Side-chain swaps in a minibinder against a LytTR-type protein

The starting design was a 70-residue minibinder against an HTH LytTR-type domain-containing protein from Bacillota.

Target: MRLGLVCNNNNREELLGKFKSLGVEVYRNADLYIVEEGLHDGFMPCIVFHPNHLNDLLEVVRLFSMKTATSKIVGFLNEEYHVINHEDILYFEAVDSSVWCHTGTEVYRLKDKLYQLEERLPSDRFIKVSRSFIVHIDSVTRIIPWFNRRLLLKFEQSKKEVEVSKNYVGHFKEFLGMR

Starting binder: GLRFIFRPPDEDGEEVEPEITLSPAEAALVLLLISYGARLPEFISPEEAEEFRRWFLRRLEEAFEEARRR

Co-folded model of the target and the binder:
């Protein structure tokens, strides 16, 4: 999800600075807009704030920024449940009606379906690259042109590889800002 | 407080601007719900997340009906 900010020019630099200090990125084209009172025309859906109550807005952004870093993945391995940190994840794979979470060292079975993971995971860090794979982009170290207009993804210190299927290559390139 | 303003699904008739007044905590939960769908982060149990989702959907319907009556 991308957040937009629409406000008076007098306040814009200050607000952007505060958003940046909280780790919240702002986009010109967004899925939801944070808008100063009276300026919401054409920017919907939106959350409207009043500049006289700016602390309310900053509390919202602070709470939102804190929670986006805490999403947990729980996987099953060796008859135990494990909490898996996002930074350890290379990709998710759907095989034979089961979904598997791959790290550099282990493979965990999940209860989630791929579409549930896609909805739950940060969309700026996890991208579907085929019907069967969602990839953690921060874990990808090499992107190799592959047969039939596909891409092959490589991961650091792992022999694991994931193919970006032909139909997903355009979406994948756009996600990375590739031409 | 903060006001959530949205455009309802495409319907025949007037354009309406339904709105929901939100506390800062409620607004943060709305942002999280939109970002992560039905599952919310660890500080909210699955049961509490579902209860909030139902509350929010009810508030959306109420806001839409109220806006149409104007």
């Amino acid at each position: 999800m991308r957040l937009g900010l629409v406000c008076n020019n007098n306040n814009r630099e200050e607000l952007l600075g505060k958003f940046k200090s909280l780790g919240v990125e702002v986009y010109r084209n967004a899925d939801l807009y944070i808008v100063e009172e009276g300026l919401h025309d054409g920017f919907m859906p939106c959350i409207v704030f009043h500049p006289n109550h700016l602390n309310d807005l900053l509390e919202v952004v602070r709470l939102f920024s804190m929670k986006t870093a805490t999403s947990k993945i729980v996987g099953f391995l060796n008859e135990e449940y494990h909490v898996i940190n996002h930074e350890d994840i290379l990709y998710f794979e759907a095989v034979d009606s089961s979904v598997w979470c791959h790290t550099g060292t282990e493979v965990y079975r999940l209860k989630d379906k791929l579409y549930q993971l896609e909805e739950r995971l940060p969309s700026d860090r996890f991208i579907k690259v085929s019907r069967s794979f969602i990839v953690h982009i921060d874990s990808v170290t090499r992107i190799i042109p592959w047969f039939n207009r596909r891409l092959l993804l490589k991961f650091e210190q792992s022999k694991k590889e994931v193919e970006v299927s032909k139909n997903y290559v355009g979406h994948f390139k756009e996600f990375l800002g590739m031409r | 407080g903060l006001r959530f303003i949205f455009r309802p699904p495409d319907e025949d008739g007037e354009e309406v601007e339904p709105e929901i007044t939100l506390s800062p905590a409620e607004a943060a939960l709305v942002l999280l719900l939109i970002s992560y769908g039905a599952r919310l982060p660890e500080f909210i149990s699955p049961e509490e997340a579902e209860e909030f989702r139902r509350w929010f959907l009810r508030r959306l319907e109420e806001a839409f009906e109220e806006a149409r009556r104007r």

All structures and outcomes here were computed, and none was confirmed by experiment.

The binder's first strand paired with a target strand, Arg3 and Ile5 making backbone hydrogen bonds to target Val48 and Cys46. Its first helix lay across a hydrophobic surface that included target Leu32, Ile47, Val60, Leu63 and Phe64. Below, residues belong to the binder unless marked as the target's, and "the template" means the best design so far.

Design 1. The swaps were p.Leu32Glu/p.Ile34Val/p.Arg39Gln/p.Pro41Gln. Leu32 had rested on target Phe64 and Lys67, and Ile34 on target Leu32; the other two only grazed the target. The predicted verdict was greatly reduced binding. No reliable pose emerged, possibly because a carboxylate was costly beside the target's aromatic ring.

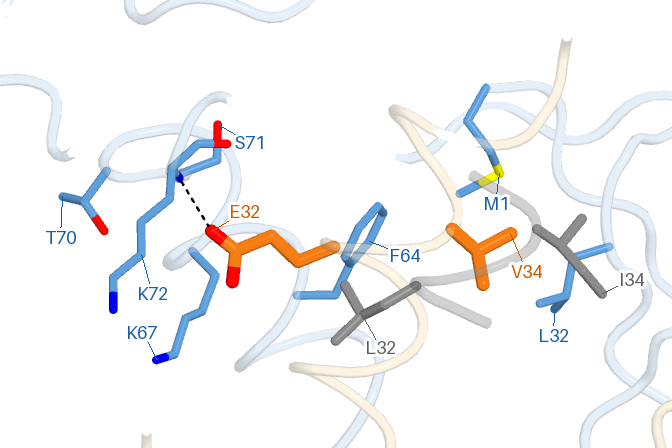
The p.Leu32Glu/p.Ile34Val swaps near target Leu32, Phe64 and Lys67, with old side chains gray, new ones orange and target residues blue. Each close-up shows one of several predicted models, with close polar atoms joined by dashes; the text follows the consensus of the predictions, so the two can differ.

Design 2. Before p.Phe4Met/p.Ile5Leu/p.Ala27Thr/p.Leu31Trp, the two strand residues had covered the area around target Pro45, Ala27 had touched target Val60, and Leu31 had met target Leu32, Ile47 and Phe64. The target was predicted to find this a far looser partner. Its placement was uncertain; threonine and tryptophan may have crowded the helix face.

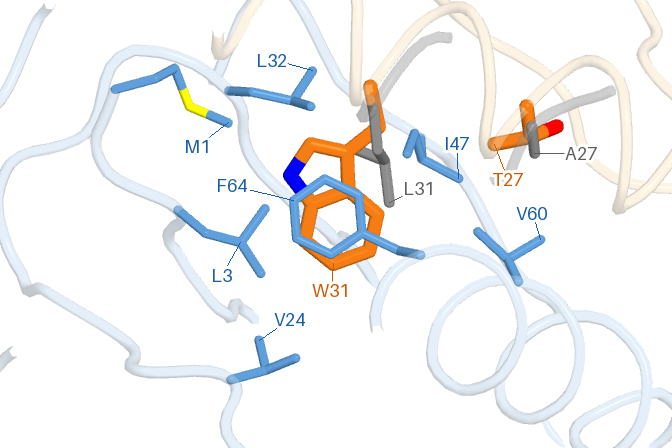
The p.Ala27Thr/p.Leu31Trp swaps near target Ile47, Val60 and Phe64.

Design 3. In p.Leu2Phe/p.Ala27Pro/p.Leu31Gln/p.Gly37Asn, the same helix positions changed alongside Leu2, which had touched target Ile47, Phe49 and Asp56, and the noncontacting Gly37. Against the template, modelled binding was much weaker. There was no dependable pose, but a proline within the helix and an amide facing hydrophobic residues were plausible causes.

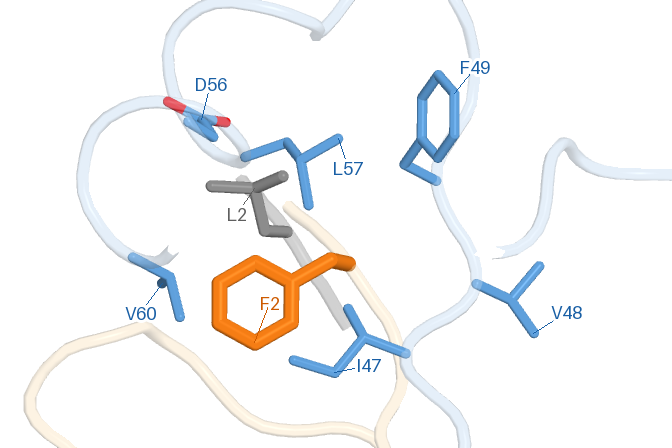
The p.Leu2Phe swap near target Ile47, Phe49 and Asp56.

Design 4. For p.Ala28Val/p.Ser35Glu/p.Glu50Arg, Ala28 had touched target Leu63 and Ser35 target Met1, while Glu50 had no steady partner. With these swaps, the complex was expected to be more stable, and this became the template. Val28 additionally reached target Val60, while Glu35 hydrogen-bonded to the backbone of target Met1 and leaned on target Phe64. Either could have helped; Arg50 stayed out of contact.

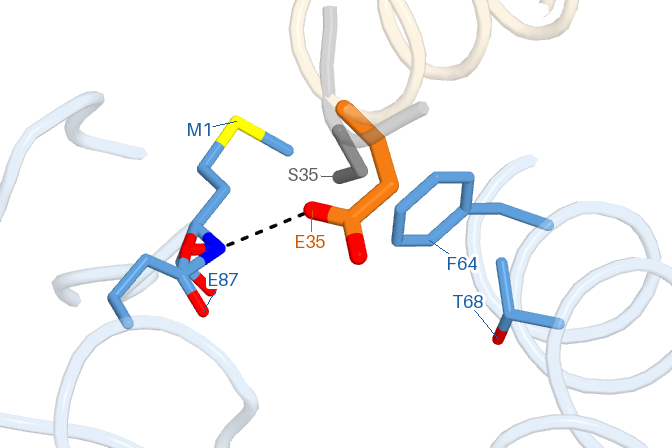
The p.Ser35Glu swap near target Met1 and Phe64.

Design 5. Next came p.Leu2Phe/p.Leu31Met/p.Ile34Leu/p.Arg53Leu. Leu2 had met target Ile47 and Phe49, Leu31 its original partners, and Ile34 target Met1; Arg53 had none. The set seemed favorable to predicted binding and was carried forward. Phe2 added target Asp56, Leu57 and Val60, Met31 exchanged target Leu32 for target Leu3, and Leu34 added target Leu32. Tyr36 also gained a hydrogen bond to the backbone of target Lys67. Fuller hydrophobic packing probably contributed.

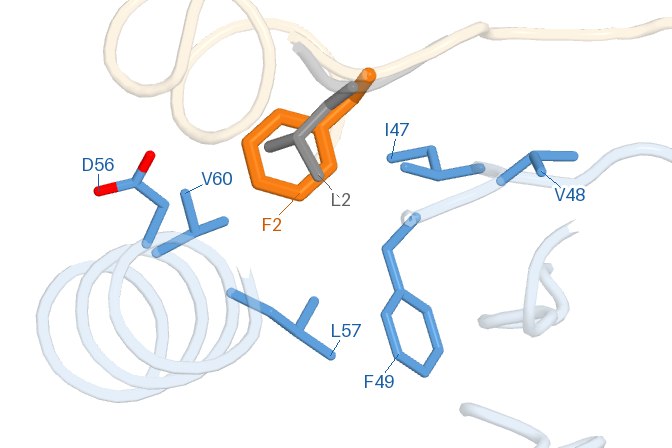
The p.Leu2Phe swap near target Phe49, Leu57 and Val60.

Design 6. With p.Phe4Tyr/p.Glu17Asp/p.Val28Ala/p.Glu35Gln, Val28 and Glu35 changed together with Phe4, on target Pro45, and Glu17, on target Met44. The computed verdict was sharply reduced binding. Ala28 lost target Val60 and Arg7 lost target Met44, but Gln35 kept the hydrogen bond. These modest changes did not explain so large a drop.

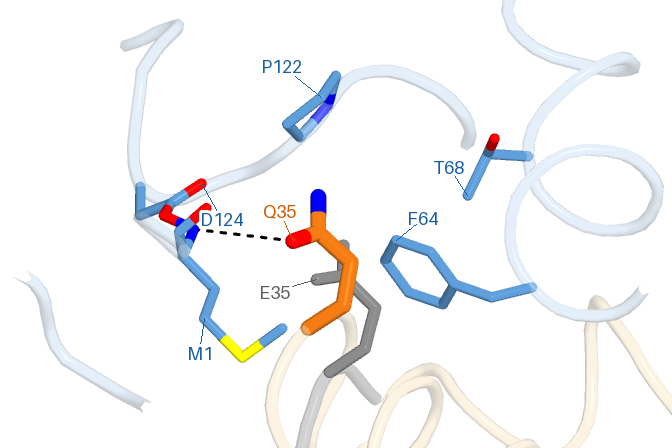
The p.Glu35Gln swap near target Met1 and Phe64.

Design 7. The swaps were p.Arg3Tyr/p.Glu17Leu/p.Leu32Val. Arg3 had formed a salt bridge with target Glu37, Glu17 had touched target Met44, and Leu32 target Phe64 and Lys67. The prediction was a much looser partner. Strand pairing survived, but Tyr3 lacked the salt bridge and the shorter Val32 missed target Phe64. Those losses probably outweighed new contacts elsewhere.

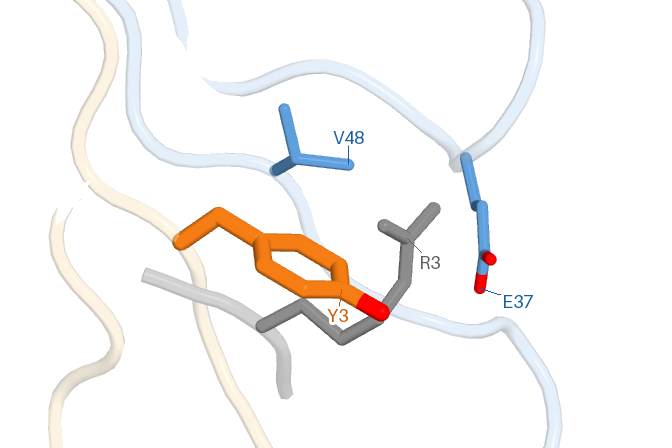
The p.Arg3Tyr swap near target Glu37 and Val48.

Design 8. In p.Pro8Gln/p.Leu34Phe/p.Phe43Ile, only Leu34 had held steady contacts, with target Met1 and Leu32. Modelled binding was stronger than the template's, and this design replaced it. Phe34 extended to target Pro45, and Ile43 met target Lys67. Gln8 had no partner, yet Phe6 gained target Pro45 and Arg7 formed a salt bridge with target Asp41. Both the larger ring and a strand freed of proline may have helped.

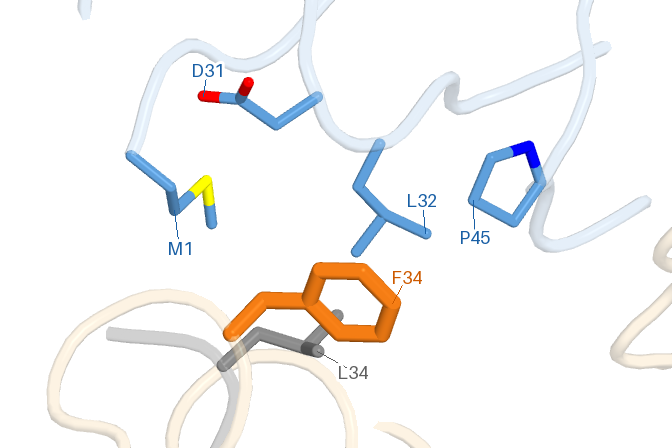
The p.Leu34Phe swap near target Met1, Leu32 and Pro45.

Design 9. Before p.Phe6Tyr/p.Pro24Gly/p.Met31Arg/p.Glu35Tyr, Met31 had sat among target Leu3, Ile34 and Phe64. Phe6 had touched target Pro45, Pro24 had skimmed target Val60, and Glu35 had bonded to target Met1. The set appeared highly unfavorable to predicted binding. No trustworthy pose remained, and burying arginine's charge was a likely problem.

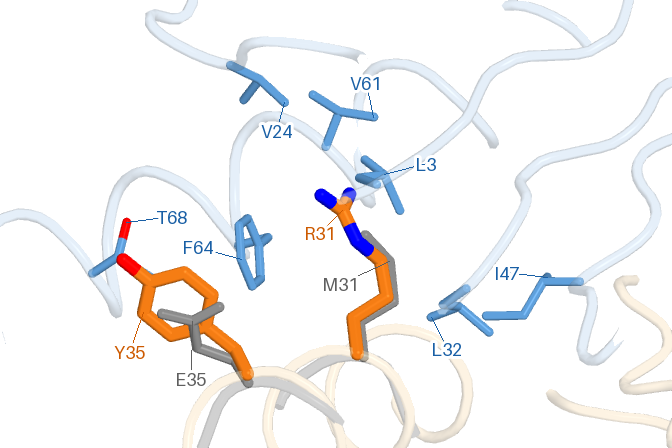
The p.Met31Arg/p.Glu35Tyr swaps near target Leu3, Ile47 and Phe64.

Design 10. The p.Ala27Asn/p.Phe34Tyr/p.Glu35Ala swaps replaced residues lying against target Val60, Pro45 and Met1, respectively. The predicted verdict was greatly reduced binding. The binder could not be placed reliably, perhaps because polar groups entered hydrophobic sites while Glu35's hydrogen bond was removed.

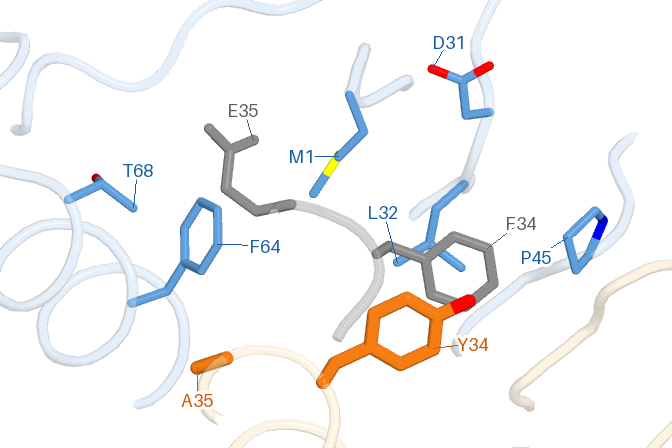
The p.Phe34Tyr/p.Glu35Ala swaps, overlaid on the template's pose, near target Met1, Pro45 and Phe64.

Design 11. For p.Phe6Leu/p.Arg7Asn/p.Glu17Asp/p.Phe34His, both phenylalanines had touched target Pro45, Arg7 had paired with target Asp41, and Glu17 had met target Met44. The target was expected to find this a far looser partner. His34 lost target Pro45, Leu6 only brushed it, Asp17 disengaged and the salt bridge vanished, suggesting that this whole edge had loosened.

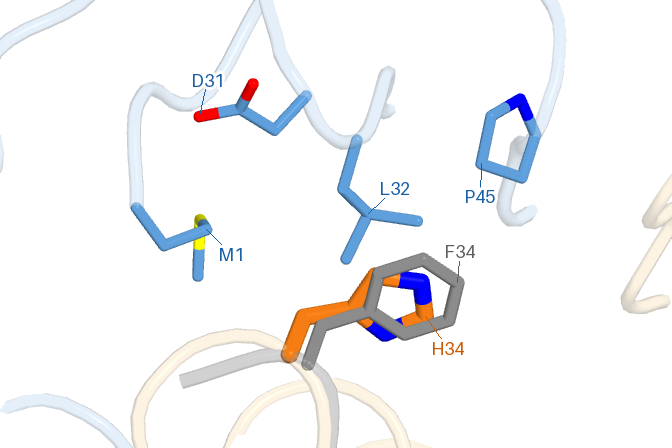
The p.Phe34His swap near target Met1, Leu32 and Pro45.

Design 12. The p.Arg3Trp/p.Phe4Gln/p.Val30Phe/p.Glu35Tyr swaps affected contacts with target Glu37, Pro45, Ile47 and Met1, respectively. Against the template, computed binding was much weaker. With no credible pose, I could only suspect the loss of Arg3's charge and crowding from the new rings.

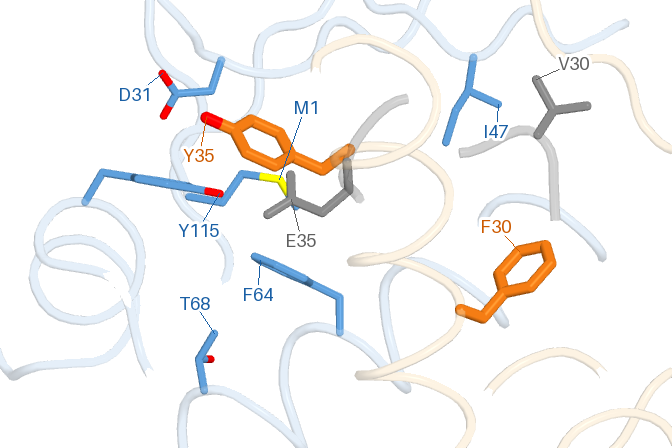
The p.Val30Phe/p.Glu35Tyr swaps near target Met1, Ile47 and Phe64.

Design 13. In p.Val28Ala/p.Phe34Leu/p.Glu35Lys/p.Ile43Phe, the old residues had engaged the target's Val60, Pro45, Met1 backbone and Lys67, respectively. The resulting complex was predicted to be less stable. Those interactions disappeared, as did Arg7's salt bridge. However, Lys35 hydrogen-bonded to the backbone of target Glu119 and Glu42 paired with target Arg120, which may have cushioned the loss.

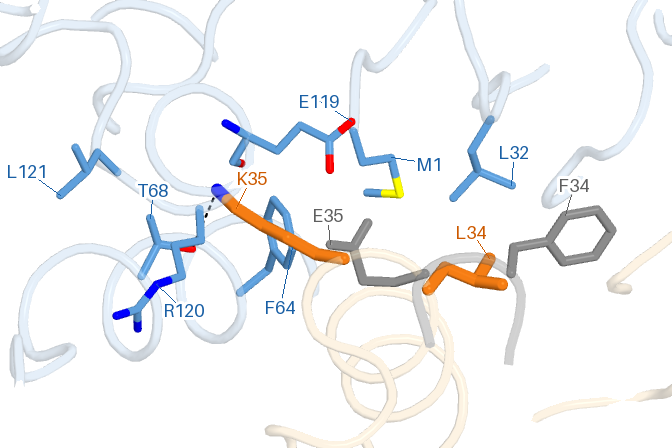
The p.Phe34Leu/p.Glu35Lys swaps near target Met1, Leu32 and Glu119.

Design 14. Before p.Phe4Asn/p.Val28Thr/p.Met31Arg, Phe4 had covered target Pro45, Val28 target Val60 and Leu63, and Met31 target Leu3, Ile34 and Phe64. These swaps seemed very unfavorable to modelled binding. The pose was unresolved, plausibly because each put a polar or charged group against nonpolar surface.

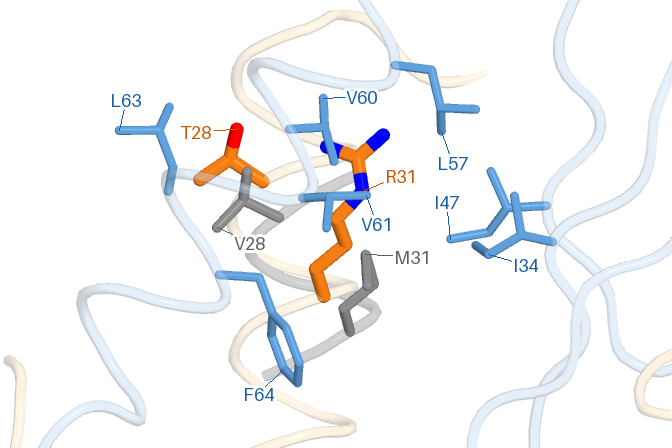
The p.Val28Thr/p.Met31Arg swaps, overlaid on the template's pose, near target Ile34, Val60 and Phe64.

Design 15. The p.Glu17Ser/p.Leu22Val/p.Tyr36Val/p.Ile43Phe swaps replaced residues touching target Met44, Ile47, Thr68 and Lys67, respectively. The computed verdict was heavily reduced binding. Ser17 kept target Met44, but the other three lost steady contact, including Tyr36's hydrogen bond, and Arg7's salt bridge broke. Together, these outlying interactions apparently mattered.

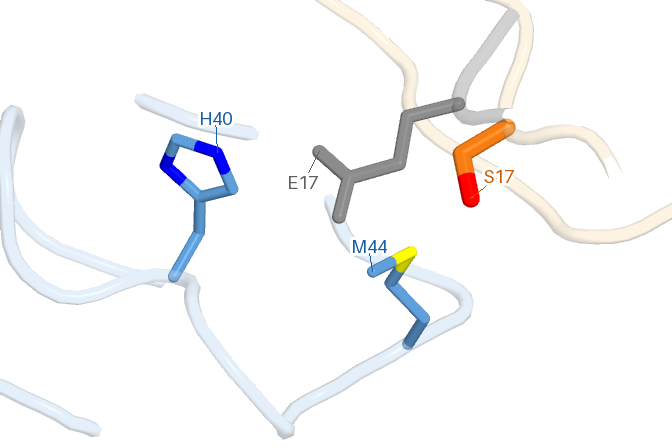
The p.Glu17Ser swap near target His40 and Met44.

Design 16. In p.Phe2Trp/p.Phe6Ser/p.Met31Asp/p.Leu32Thr, Phe2 had filled the patch around target Phe49, Phe6 had touched target Pro45, and Met31 and Leu32 had shared target Phe64. The prediction was a far looser partner. No convincing pose emerged; aspartate in a hydrophobic site was one likely cause.

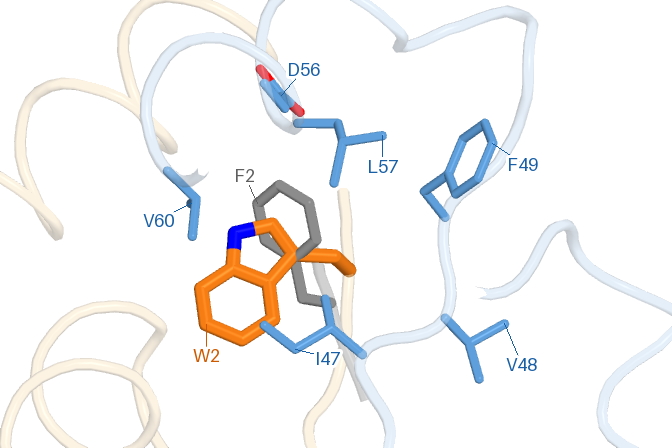
The p.Phe2Trp swap near target Ile47, Phe49 and Val60.

The best overall was design 8, which also carried the swaps from designs 4 and 5. Its interface was confidently modelled, and its predicted binding was far better than the starting design's.

Final binder: GFRFIFRQPDEDGEEVEPEITLSPAEAVLVMLLFEYGARLPEIISPEEAREFLRWFLRRLEEAFEEARRR

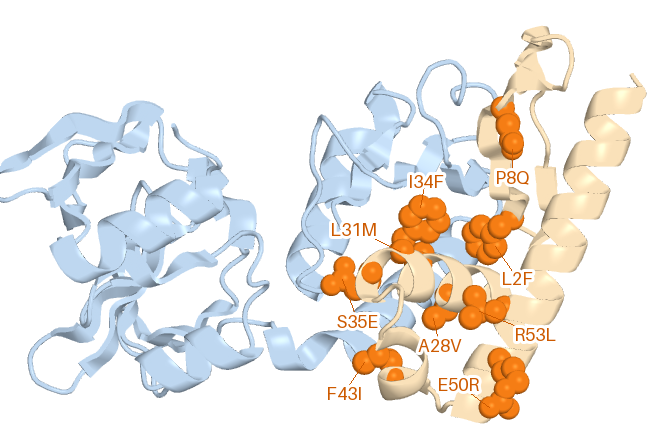
The final complex, with the target pale blue, the binder pale orange and side chains that differ from the start as orange spheres.

For this target, the predictions favored a paired strand beside a largely hydrophobic helix face, although no swap was tested alone. On the strand, that meant aromatic Phe2, Phe4 and Phe6, backbone pairing through Arg3 and Ile5, and positive charges at 3 and 7 facing target Glu37 and Asp41. On the helix, they favored small Ala27, aliphatic Val28, Val30, Met31 and Leu32, and aromatic Phe34. Glu35 and Tyr36 supplied hydrogen bonds to the target backbone, with Leu22 and Ile43 adding packing.

The clearest thing to avoid was a polar or charged residue at binder position 31. Designs that replaced Ala27 or Leu32, put polar rings at 34, or removed either strand arginine also fared poorly in the predictions.